# Substitutions in a minibinder against a PadR family protein

Target sequence: MLALLHERPMHGYEMIQELEQRTGGIWRPSPGSVYPTLQLLEDEGLIVAEESGGRKRFVLTDAGRPEAEAAAQNAPWQEYGAENVSQAQEFRDAAIGIMDALRQVGFNGTSEQRAQALEVLTETRRKLYAILAD

Starting binder: SREAARAALRLFSVFFEIFSEVAERLLEKLARAERESGDGSDEIRRRARRVKALFFLLFQVFKDELFNLLEEIEEEAENE

Predicted structure:
């Protein structure tokens, strides 16, 4: 978010739209995750909110500019845009699918089903480490 | 229920832990490859930047899903 404010002041909803557009849809944050992050940055003195037309627009402070410049240099959309997003999107979709399945087992599963899910994750960890060992 | 909420958080936490461990190991392998190839290898540096960007993006996806899960847990607590 600081990387976007390095370019110009923005409203929270503008930042959501820019993050989605620049990452080819890989990163589509919800307001529930964006605004708490903005509040933290404001509490740290890195940004300030300005009221304009009944909406808050966020602007860098002097203290926030160095961090925003560093964030802009490392912005992930420099490496991922619309033309090369398909590889990242496959991994994102798999991760979301796994998280959704785990959420369902946690909320709706029996104790045995929850234990089985934990065993699956433990075996997955072992298998992934075996792959990384080459 | 509280038991269901704890189970969901535990499963999420274990999955996130696995993701973080895999990411750390891969980034370490890329950092080692960068040092061994010297400063002149643009391809290894480019691959390292892409991997870092991918894990940053996926970390943001995990963060958003965690907030959604916490919201759901708060809604169930209101029904107690």
């Amino acid at each position: 978010m600081l990387a976007l404010l390095h370019e110009r002041p923005m409203h929270g909803y503008e930042m959501i739209q820019e993050l989605e557009q620049r990452t080819g849809g890989i990163w589509r944050p919800s307001p529930g995750s964006v605004y708490p992050t903005l509040q933290l940055l404001e509490d740290e003195g890195l940004i300030v909110a300005e009221e304009s037309g009944g909406r808050k627009r966020f602007v860098l402070t002097d203290a926030g500019r160095p961090e925003a410049e560093a964030a802009a240099q490392n912005a992930p959309w420099q490496e991922y845009g619309a033309e090369n997003v398909s590889q990242a999107q496959e991994f994102r979709d798999a991760a979301i699918g796994i998280m959704d399945a785990l959420r369902q087992v946690g909320f709706n599963g029996t104790s045995e089903q929850r234990a089985q899910a934990l065993e699956v994750l433990t075996e997955t960890r072992r298998k992934l480490y075996a792959i990384l060992a080459d | 229920s509280r038991e269901a909420a704890r189970a969901a958080l535990r499963l999420f936490s274990v999955f996130f832990e696995i993701f973080s461990e895999v990411a750390e190991r891969l980034l370490e392998k890329l950092a080692r490859a960068e040092r061994e190839s010297g400063d002149g290898s643009d391809e290894i540096r480019r691959r390292a930047r892409r991997v870092k960007a991918l894990f940053f993006l996926l970390f943001q996806v995990f963060k958003d899903e965690l907030f959604n899960l916490l919201e759901e847990i708060e809604e169930e607590a209101e029904n107690e």

The target was a transcription regulator PadR N-terminal domain-containing protein from Actinomycetes, and the binder was an 80-residue minibinder. Nothing was measured experimentally: all structures and binding effects here are computed predictions.

The binder's first helix lay along a largely hydrophobic stretch of the target that included Leu102, Phe107, Leu118 and Leu121. Its second helix ran from the target's Pro76, Tyr80 and Trp27 across to Met99, Arg103 and Phe107. Each variant was made from the best design so far and compared with it.

## E21Y

Binder Glu21 formed a salt bridge with target Arg125 and a hydrogen bond with Tyr129. Predicted binding under E21Y was impaired, and the variant could not be placed reliably on the target. Tyrosine has no negative charge to pair with arginine, which may explain the loss.

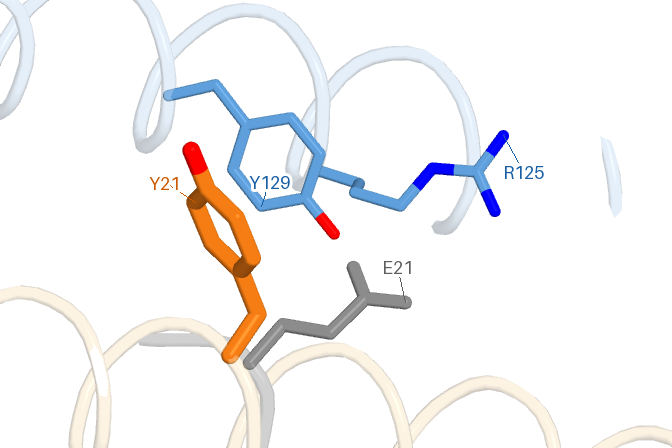
E21Y beside target Arg125 and Tyr129, with the old side chain gray, the new one orange and target residues blue. Dashes in these pictures mark polar contacts in a single prediction; a bond that most other predictions lack is treated as absent in the text.

## A4L + R10Q + F19H + V61I

Binder Ala4 rested on target Phe107, and binder Val61 on target Arg92 and Ile96. The binder's Arg10 only grazed target Leu118, and its Phe19 had no regular partner. This combination was predicted to be a far poorer binder. No dependable binding mode emerged, leaving the cause unresolved.

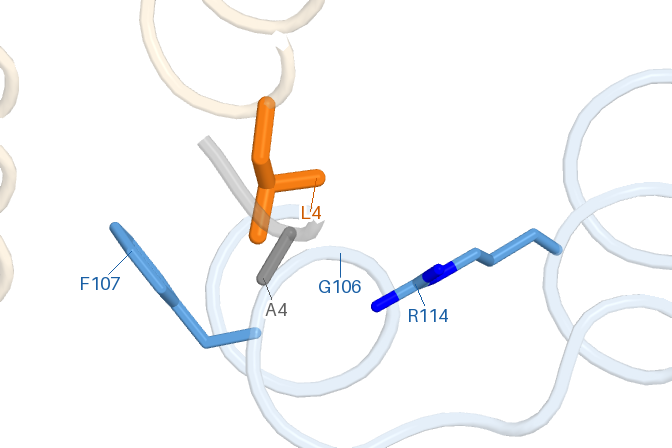
A4L overlaid on the earlier design's pose, near target Gly106, Phe107 and Arg114.

## A4L

Here binder Ala4, next to target Phe107, was changed alone. In the prediction, A4L seemed to hurt binding. Leucine still lay against Phe107, so the contacts offer no clear explanation, though the spot may suit a small side chain.

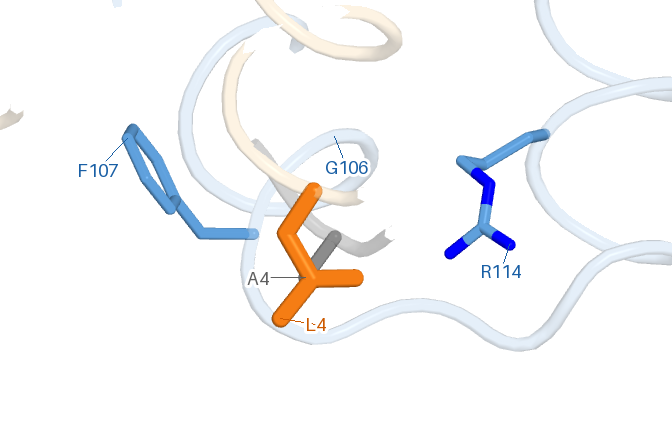
A4L beside target Gly106, Phe107 and Arg114.

## A8M + L54F + L57R + D64L

Binder Ala8 touched target Gly106 and Phe107, and binder Leu54 met target Tyr80 and Ala88. The binder's Leu57 nestled among target Thr23, Ile26, Trp27, Pro76 and Tyr80, while its Asp64 hydrogen-bonded to target Ser33. Together, the substitutions badly hurt computed binding. The complex was uncertain, but putting a charge into the greasy surroundings of Leu57 is one plausible cause.

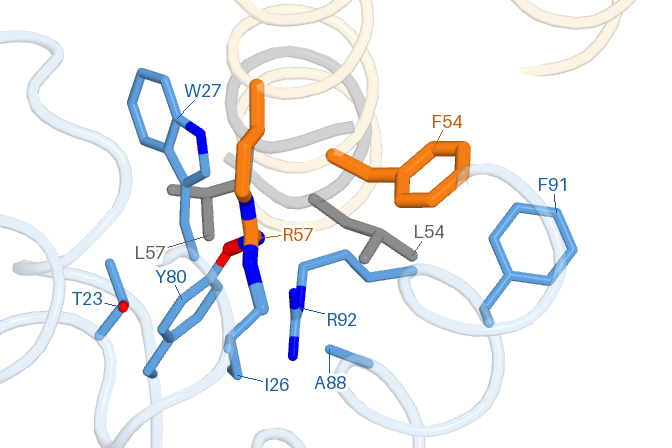
L57R and L54F among target Ile26, Trp27, Tyr80 and Ala88.

## E3Q + R25L + E72D

Binder Glu3 and Glu72 made salt bridges with target Arg114 and Arg103, respectively, and binder Arg25 leaned on target Leu132. Modelled binding was preserved, with no gain to carry forward. Gln3 lost its bridge, Asp72 kept its own but left target Phe107, and Leu25 touched target Tyr129 and Leu132. The bridge at position 3 may be dispensable, or its loss may have been offset.

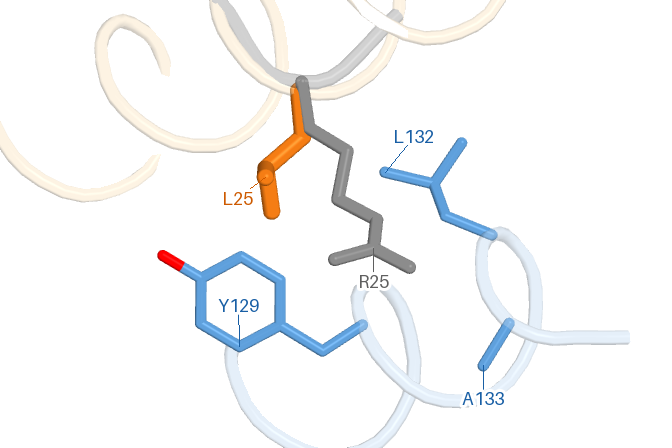
R25L beside target Tyr129, Leu132 and Ala133.

## A4G + F15L + Q60M

Binder Ala4 touched target Phe107, binder Phe15 sat against target Ile98, Met99 and Leu102, and binder Gln60 lay on target Trp27. The result was likely a poorer binder, according to the prediction. Gly4 made only faint contact, Met60 stayed on Trp27, and Leu15 no longer reached Met99. Leucine may underfill that hydrophobic patch, although contacts also shifted elsewhere.

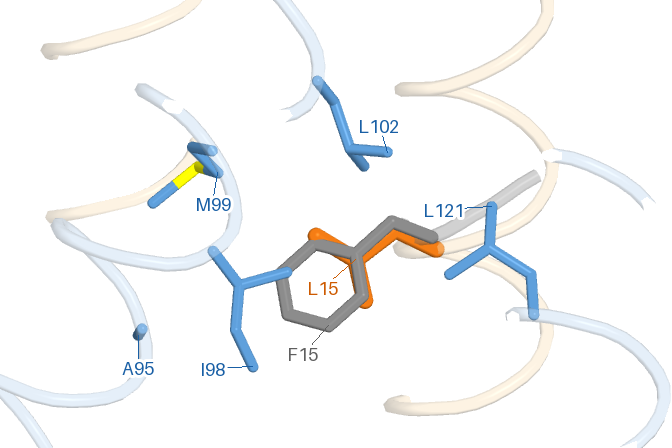
F15L among target Ile98, Met99 and Leu102.

## F15M + E17I + E21A + L54R

The binder's Phe15 and Leu54 supplied hydrophobic packing, its Glu21 paired with target Arg125, and its Glu17 had no lasting contact. This set appeared to weaken predicted binding and yielded no trustworthy complex. The missing salt bridge, the missing ring or the new charge at position 54 could each have contributed.

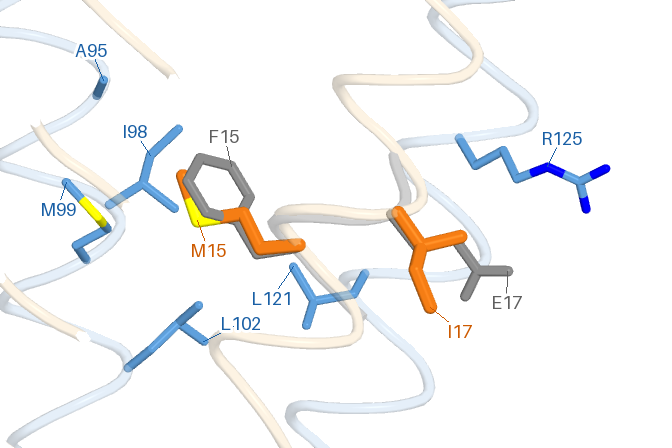
F15M and E17I near target Met99, Leu102, Leu121 and Arg125.

## V14Y + K29A + R49E + F62A

Binder Val14 touched target Leu118 and Leu121, and binder Phe62 touched target Met99. The binder's Lys29 hydrogen-bonded to the backbone of target Leu132, and its Arg49 paired with target Glu79. When evaluated, these substitutions hurt computed binding. The variant's placement was unclear, though Glu49 would be expected to repel Glu79, and both alanines remove interacting groups.

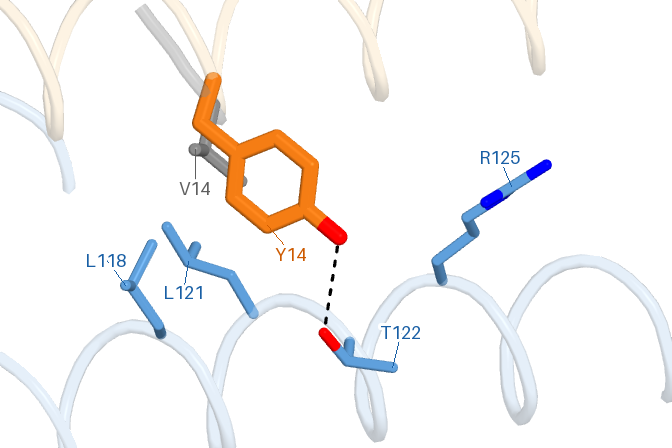
V14Y near target Leu118, Leu121, Thr122 and Arg125.

## E76R

Binder Glu76, near the end of the second helix, lay against target Phe107. Predicted binding under E76R was improved, and this variant replaced the starting binder as the best design so far. Arg76 kept the same partner. A positive side chain may suit the electron-rich aromatic ring better than a carboxylate does, though the contacts alone do not establish this.

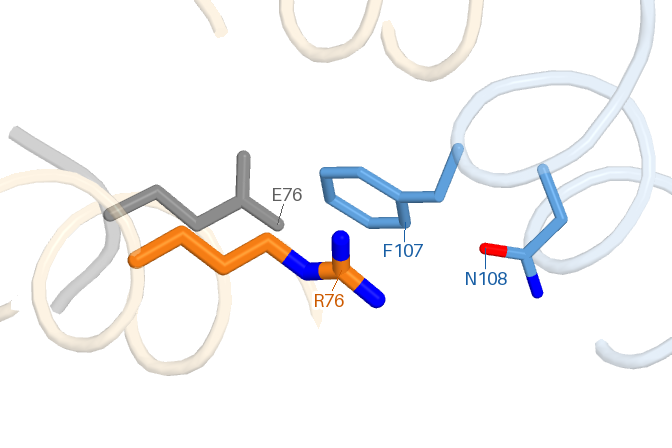
E76R beside target Phe107 and Asn108.

## E21T + A53L + L57Y + F62D

Binder Ala53 and Leu57 both met target Pro76 and Tyr80, binder Glu21 paired with target Arg125, and binder Phe62 covered target Met99. The variant was expected to bind far more poorly than the best design so far. It found no convincing position on the target. Possible causes include the lost salt bridge, crowding at position 57 and a charge placed against methionine.

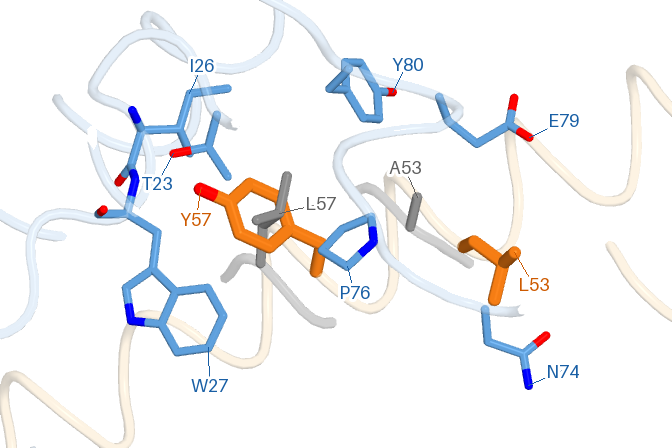
L57Y and A53L overlaid on the earlier design's pose, near target Trp27, Pro76 and Tyr80.

## R50E + L58M + E78R

Binder Arg50 made a backbone hydrogen bond with target Tyr80, binder Leu58 touched target Phe91 and Arg92, and binder Glu78 had no consistent partner. The trio seemed neutral for predicted binding and was not kept. Glu50 touched Tyr80 and hydrogen-bonded to target Asn84, Met58 retained leucine's partners, and Arg78 stayed free. Small gains and losses may have balanced.

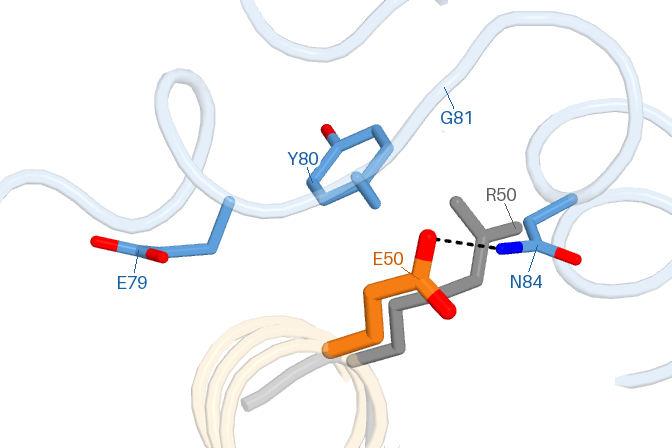
R50E near target Glu79, Tyr80 and Asn84.

## V14A + Q60F + E65Q

Binder Val14 met target Leu118 and Leu121, and binder Gln60 met target Trp27. In the best design so far, binder Glu65 touched target Met99 and formed a salt bridge with Arg103. The substitutions sharply reduced computed binding. Phe60 stayed on Trp27, but Ala14 scarcely reached the leucines and Gln65 lost the bridge. Either loss could have mattered.

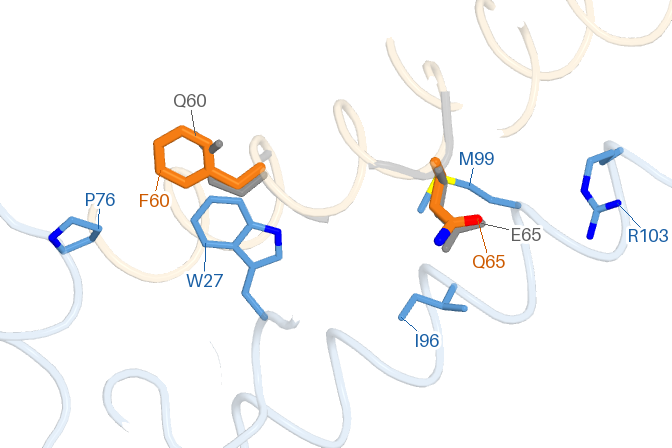
E65Q and Q60F near target Trp27, Met99 and Arg103.

## A4Q + A8H + K29Y

Binder Ala4 and Ala8 sat against target Phe107, while binder Lys29 bonded to the backbone of target Leu132. Modelled binding was severely impaired, with no reliable complex to inspect. Larger residues in place of the alanines may have held the first helix away from the target.

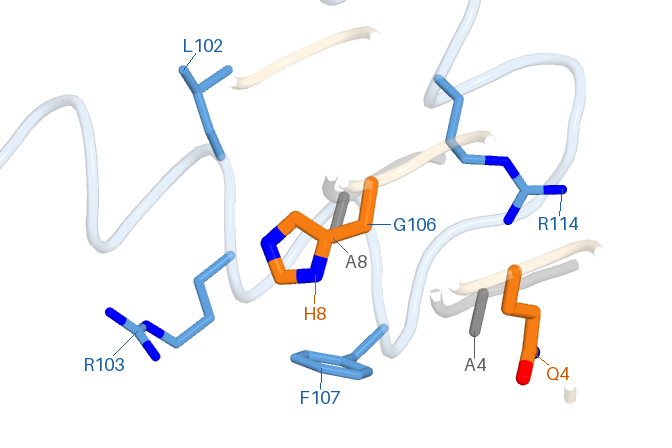
A8H and A4Q near target Gly106, Phe107 and Arg114.

## A4G + L58M + E65Y + N68D

Binder Ala4 touched target Phe107, and binder Leu58 touched target Phe91 and Arg92. The binder's Glu65 engaged target Met99 and Arg103, while its Asn68 just brushed target Ser30. The prediction pointed to a better binder, and all four substitutions were carried forward alongside E76R.

Tyr65 lay against target Met99, Asp100 and Arg103, hydrogen-bonding to Asp100 and the Met99 backbone. Asp68 took up a salt bridge with Arg103, Met58 kept the old contacts, and Gly4 made little contact. The network around positions 65 and 68 is a likely explanation, but no substitution was tested alone.

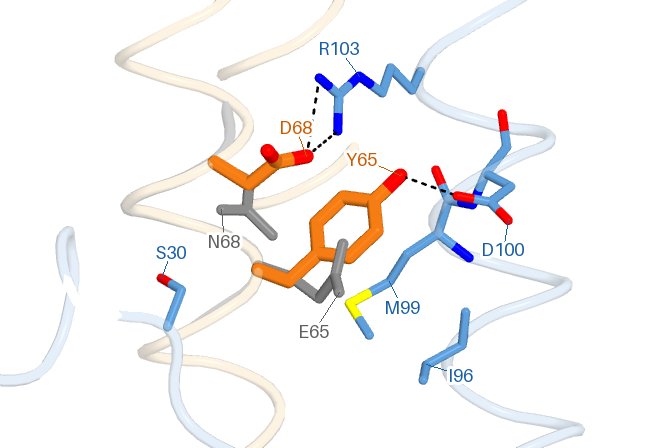
E65Y and N68D near target Ser30, Met99, Asp100 and Arg103.

## R50F + F56W + R76W

Binder Arg50 had its backbone hydrogen bond with target Tyr80, binder Phe56 touched target Trp27 and Pro76, and binder Arg76 rested on target Phe107. These aromatic replacements seemed to hurt predicted binding greatly. Trp56 held the same partners, but Phe50 shifted to target Asn84 and Gln87, and Trp76 lost steady contact. Giving up the interactions of both arginines probably contributed.

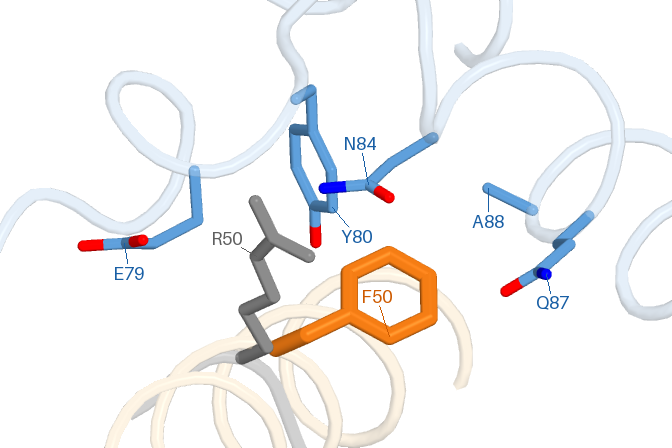
R50F near target Tyr80, Asn84 and Gln87.

## A7K + L11W + L69Q

Binder Ala7 lay against target Gly106 and Arg114, and binder Leu11 fitted among target Leu102, Val105, Ala117 and Leu118. Binder Leu69 touched target Arg103 and Phe107. On evaluation, computed binding fell steeply, and the arrangement of the chains was uncertain. Tryptophan may have overfilled the leucine's pocket, and lysine may have repelled Arg114.

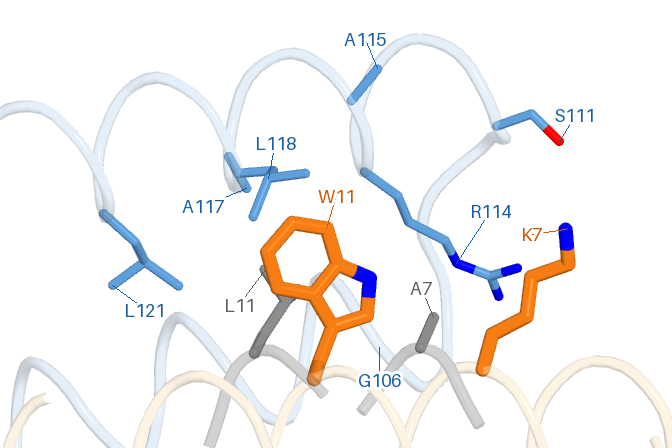
L11W and A7K near target Gly106, Arg114, Ala117 and Leu118.

## Q60G

Binder Gln60 rested on target Trp27. Predicted binding under Q60G was preserved, and the glutamine stayed in the design. Gly60 hardly reached Trp27, and binder Phe56 also lost touch with it, suggesting that these contacts contributed little.

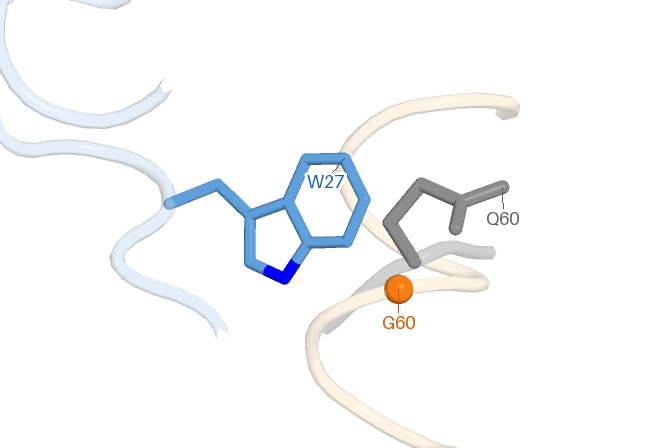
Q60G beside target Trp27.

## A7L + M58F + E72Q + R76K

Binder Ala7 met target Gly106 and Arg114, and binder Met58 met target Phe91 and Arg92. The binder's Glu72 paired with target Arg103, and its Arg76 lay on target Phe107. The variant was modelled as a much poorer binder and could not be docked with confidence. Added bulk at position 7 or 58, or the lost charge at 72, might be responsible.

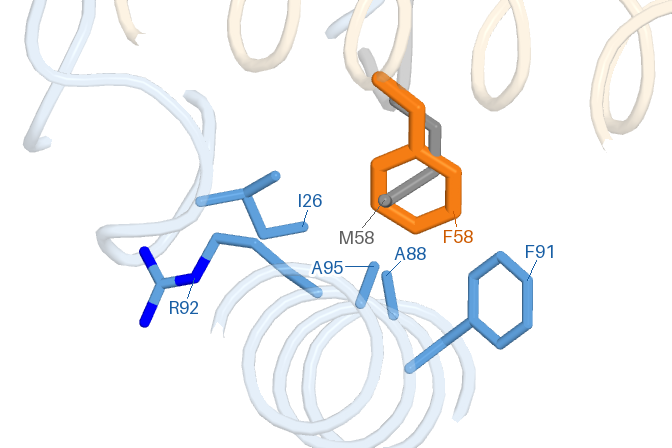
M58F near target Ile26, Phe91, Arg92 and Ala95.

## F12W + R25A + A53I

Binder Phe12 touched target Met99, binder Arg25 lay on target Tyr129 and Leu132, and binder Ala53 faced target Pro76, Glu79 and Tyr80. The combination seemed to help predicted binding and was kept. Trp12 and Ile53 retained their predecessors' partners, while Ala25 largely withdrew and binder Leu26 picked up target Leu132. The larger side chains may fill their sites more fully, though the credit cannot be divided.

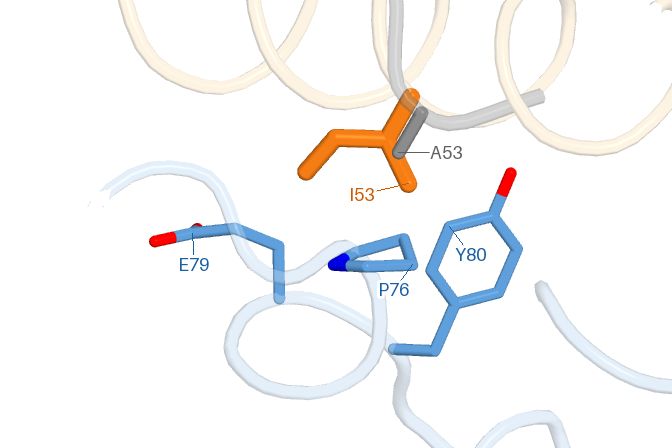
A53I beside target Pro76, Glu79 and Tyr80.

## The final design

The best design overall: SREGARAALRLWSVFFEIFSEVAEALLEKLARAERESGDGSDEIRRRARRVKILFFLMFQVFKDYLFDLLEEIEERAENE

It carried A4G + F12W + R25A + A53I + L58M + E65Y + N68D + E76R. Its predicted binding was far better than that of the starting binder, and its interface was modelled with confidence. In this complex binder Asp68 hydrogen-bonded to target Ser30, so its earlier salt bridge may not be a fixed feature.

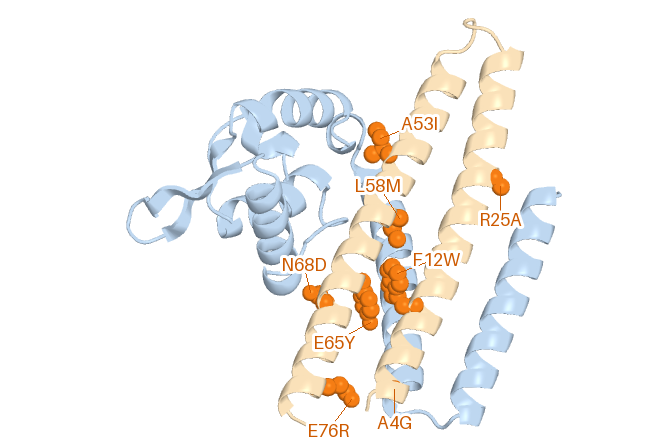
The final complex, with the target pale blue, the binder pale orange and side chains that differ from the start as orange spheres.

## What this target wants from a binder

On the binder's first helix, the predictions favor a hydrophobic face built on Leu11, Val14 and Phe15, with small residues at positions 4, 7 and 8 near target Gly106 and Phe107. They also favor glutamate at position 21, opposite target Arg125.

On the second helix, they favor nonpolar side chains at positions 53, 54, 57, 58 and 62. Around target Arg103, the preferred binder arrangement was Tyr65 with acidic residues at 68 and 72, plus arginine at 76 against target Phe107. Binder positions 3, 25 and 60 appeared more forgiving.

The predictions argue against adding bulk at the start of the first helix, putting charges into hydrophobic contacts, and removing the acidic partners of target Arg103 and Arg125. Only binder positions 4, 21, 60 and 76 were changed singly, so the other preferences are inferred from contacts and combined substitutions.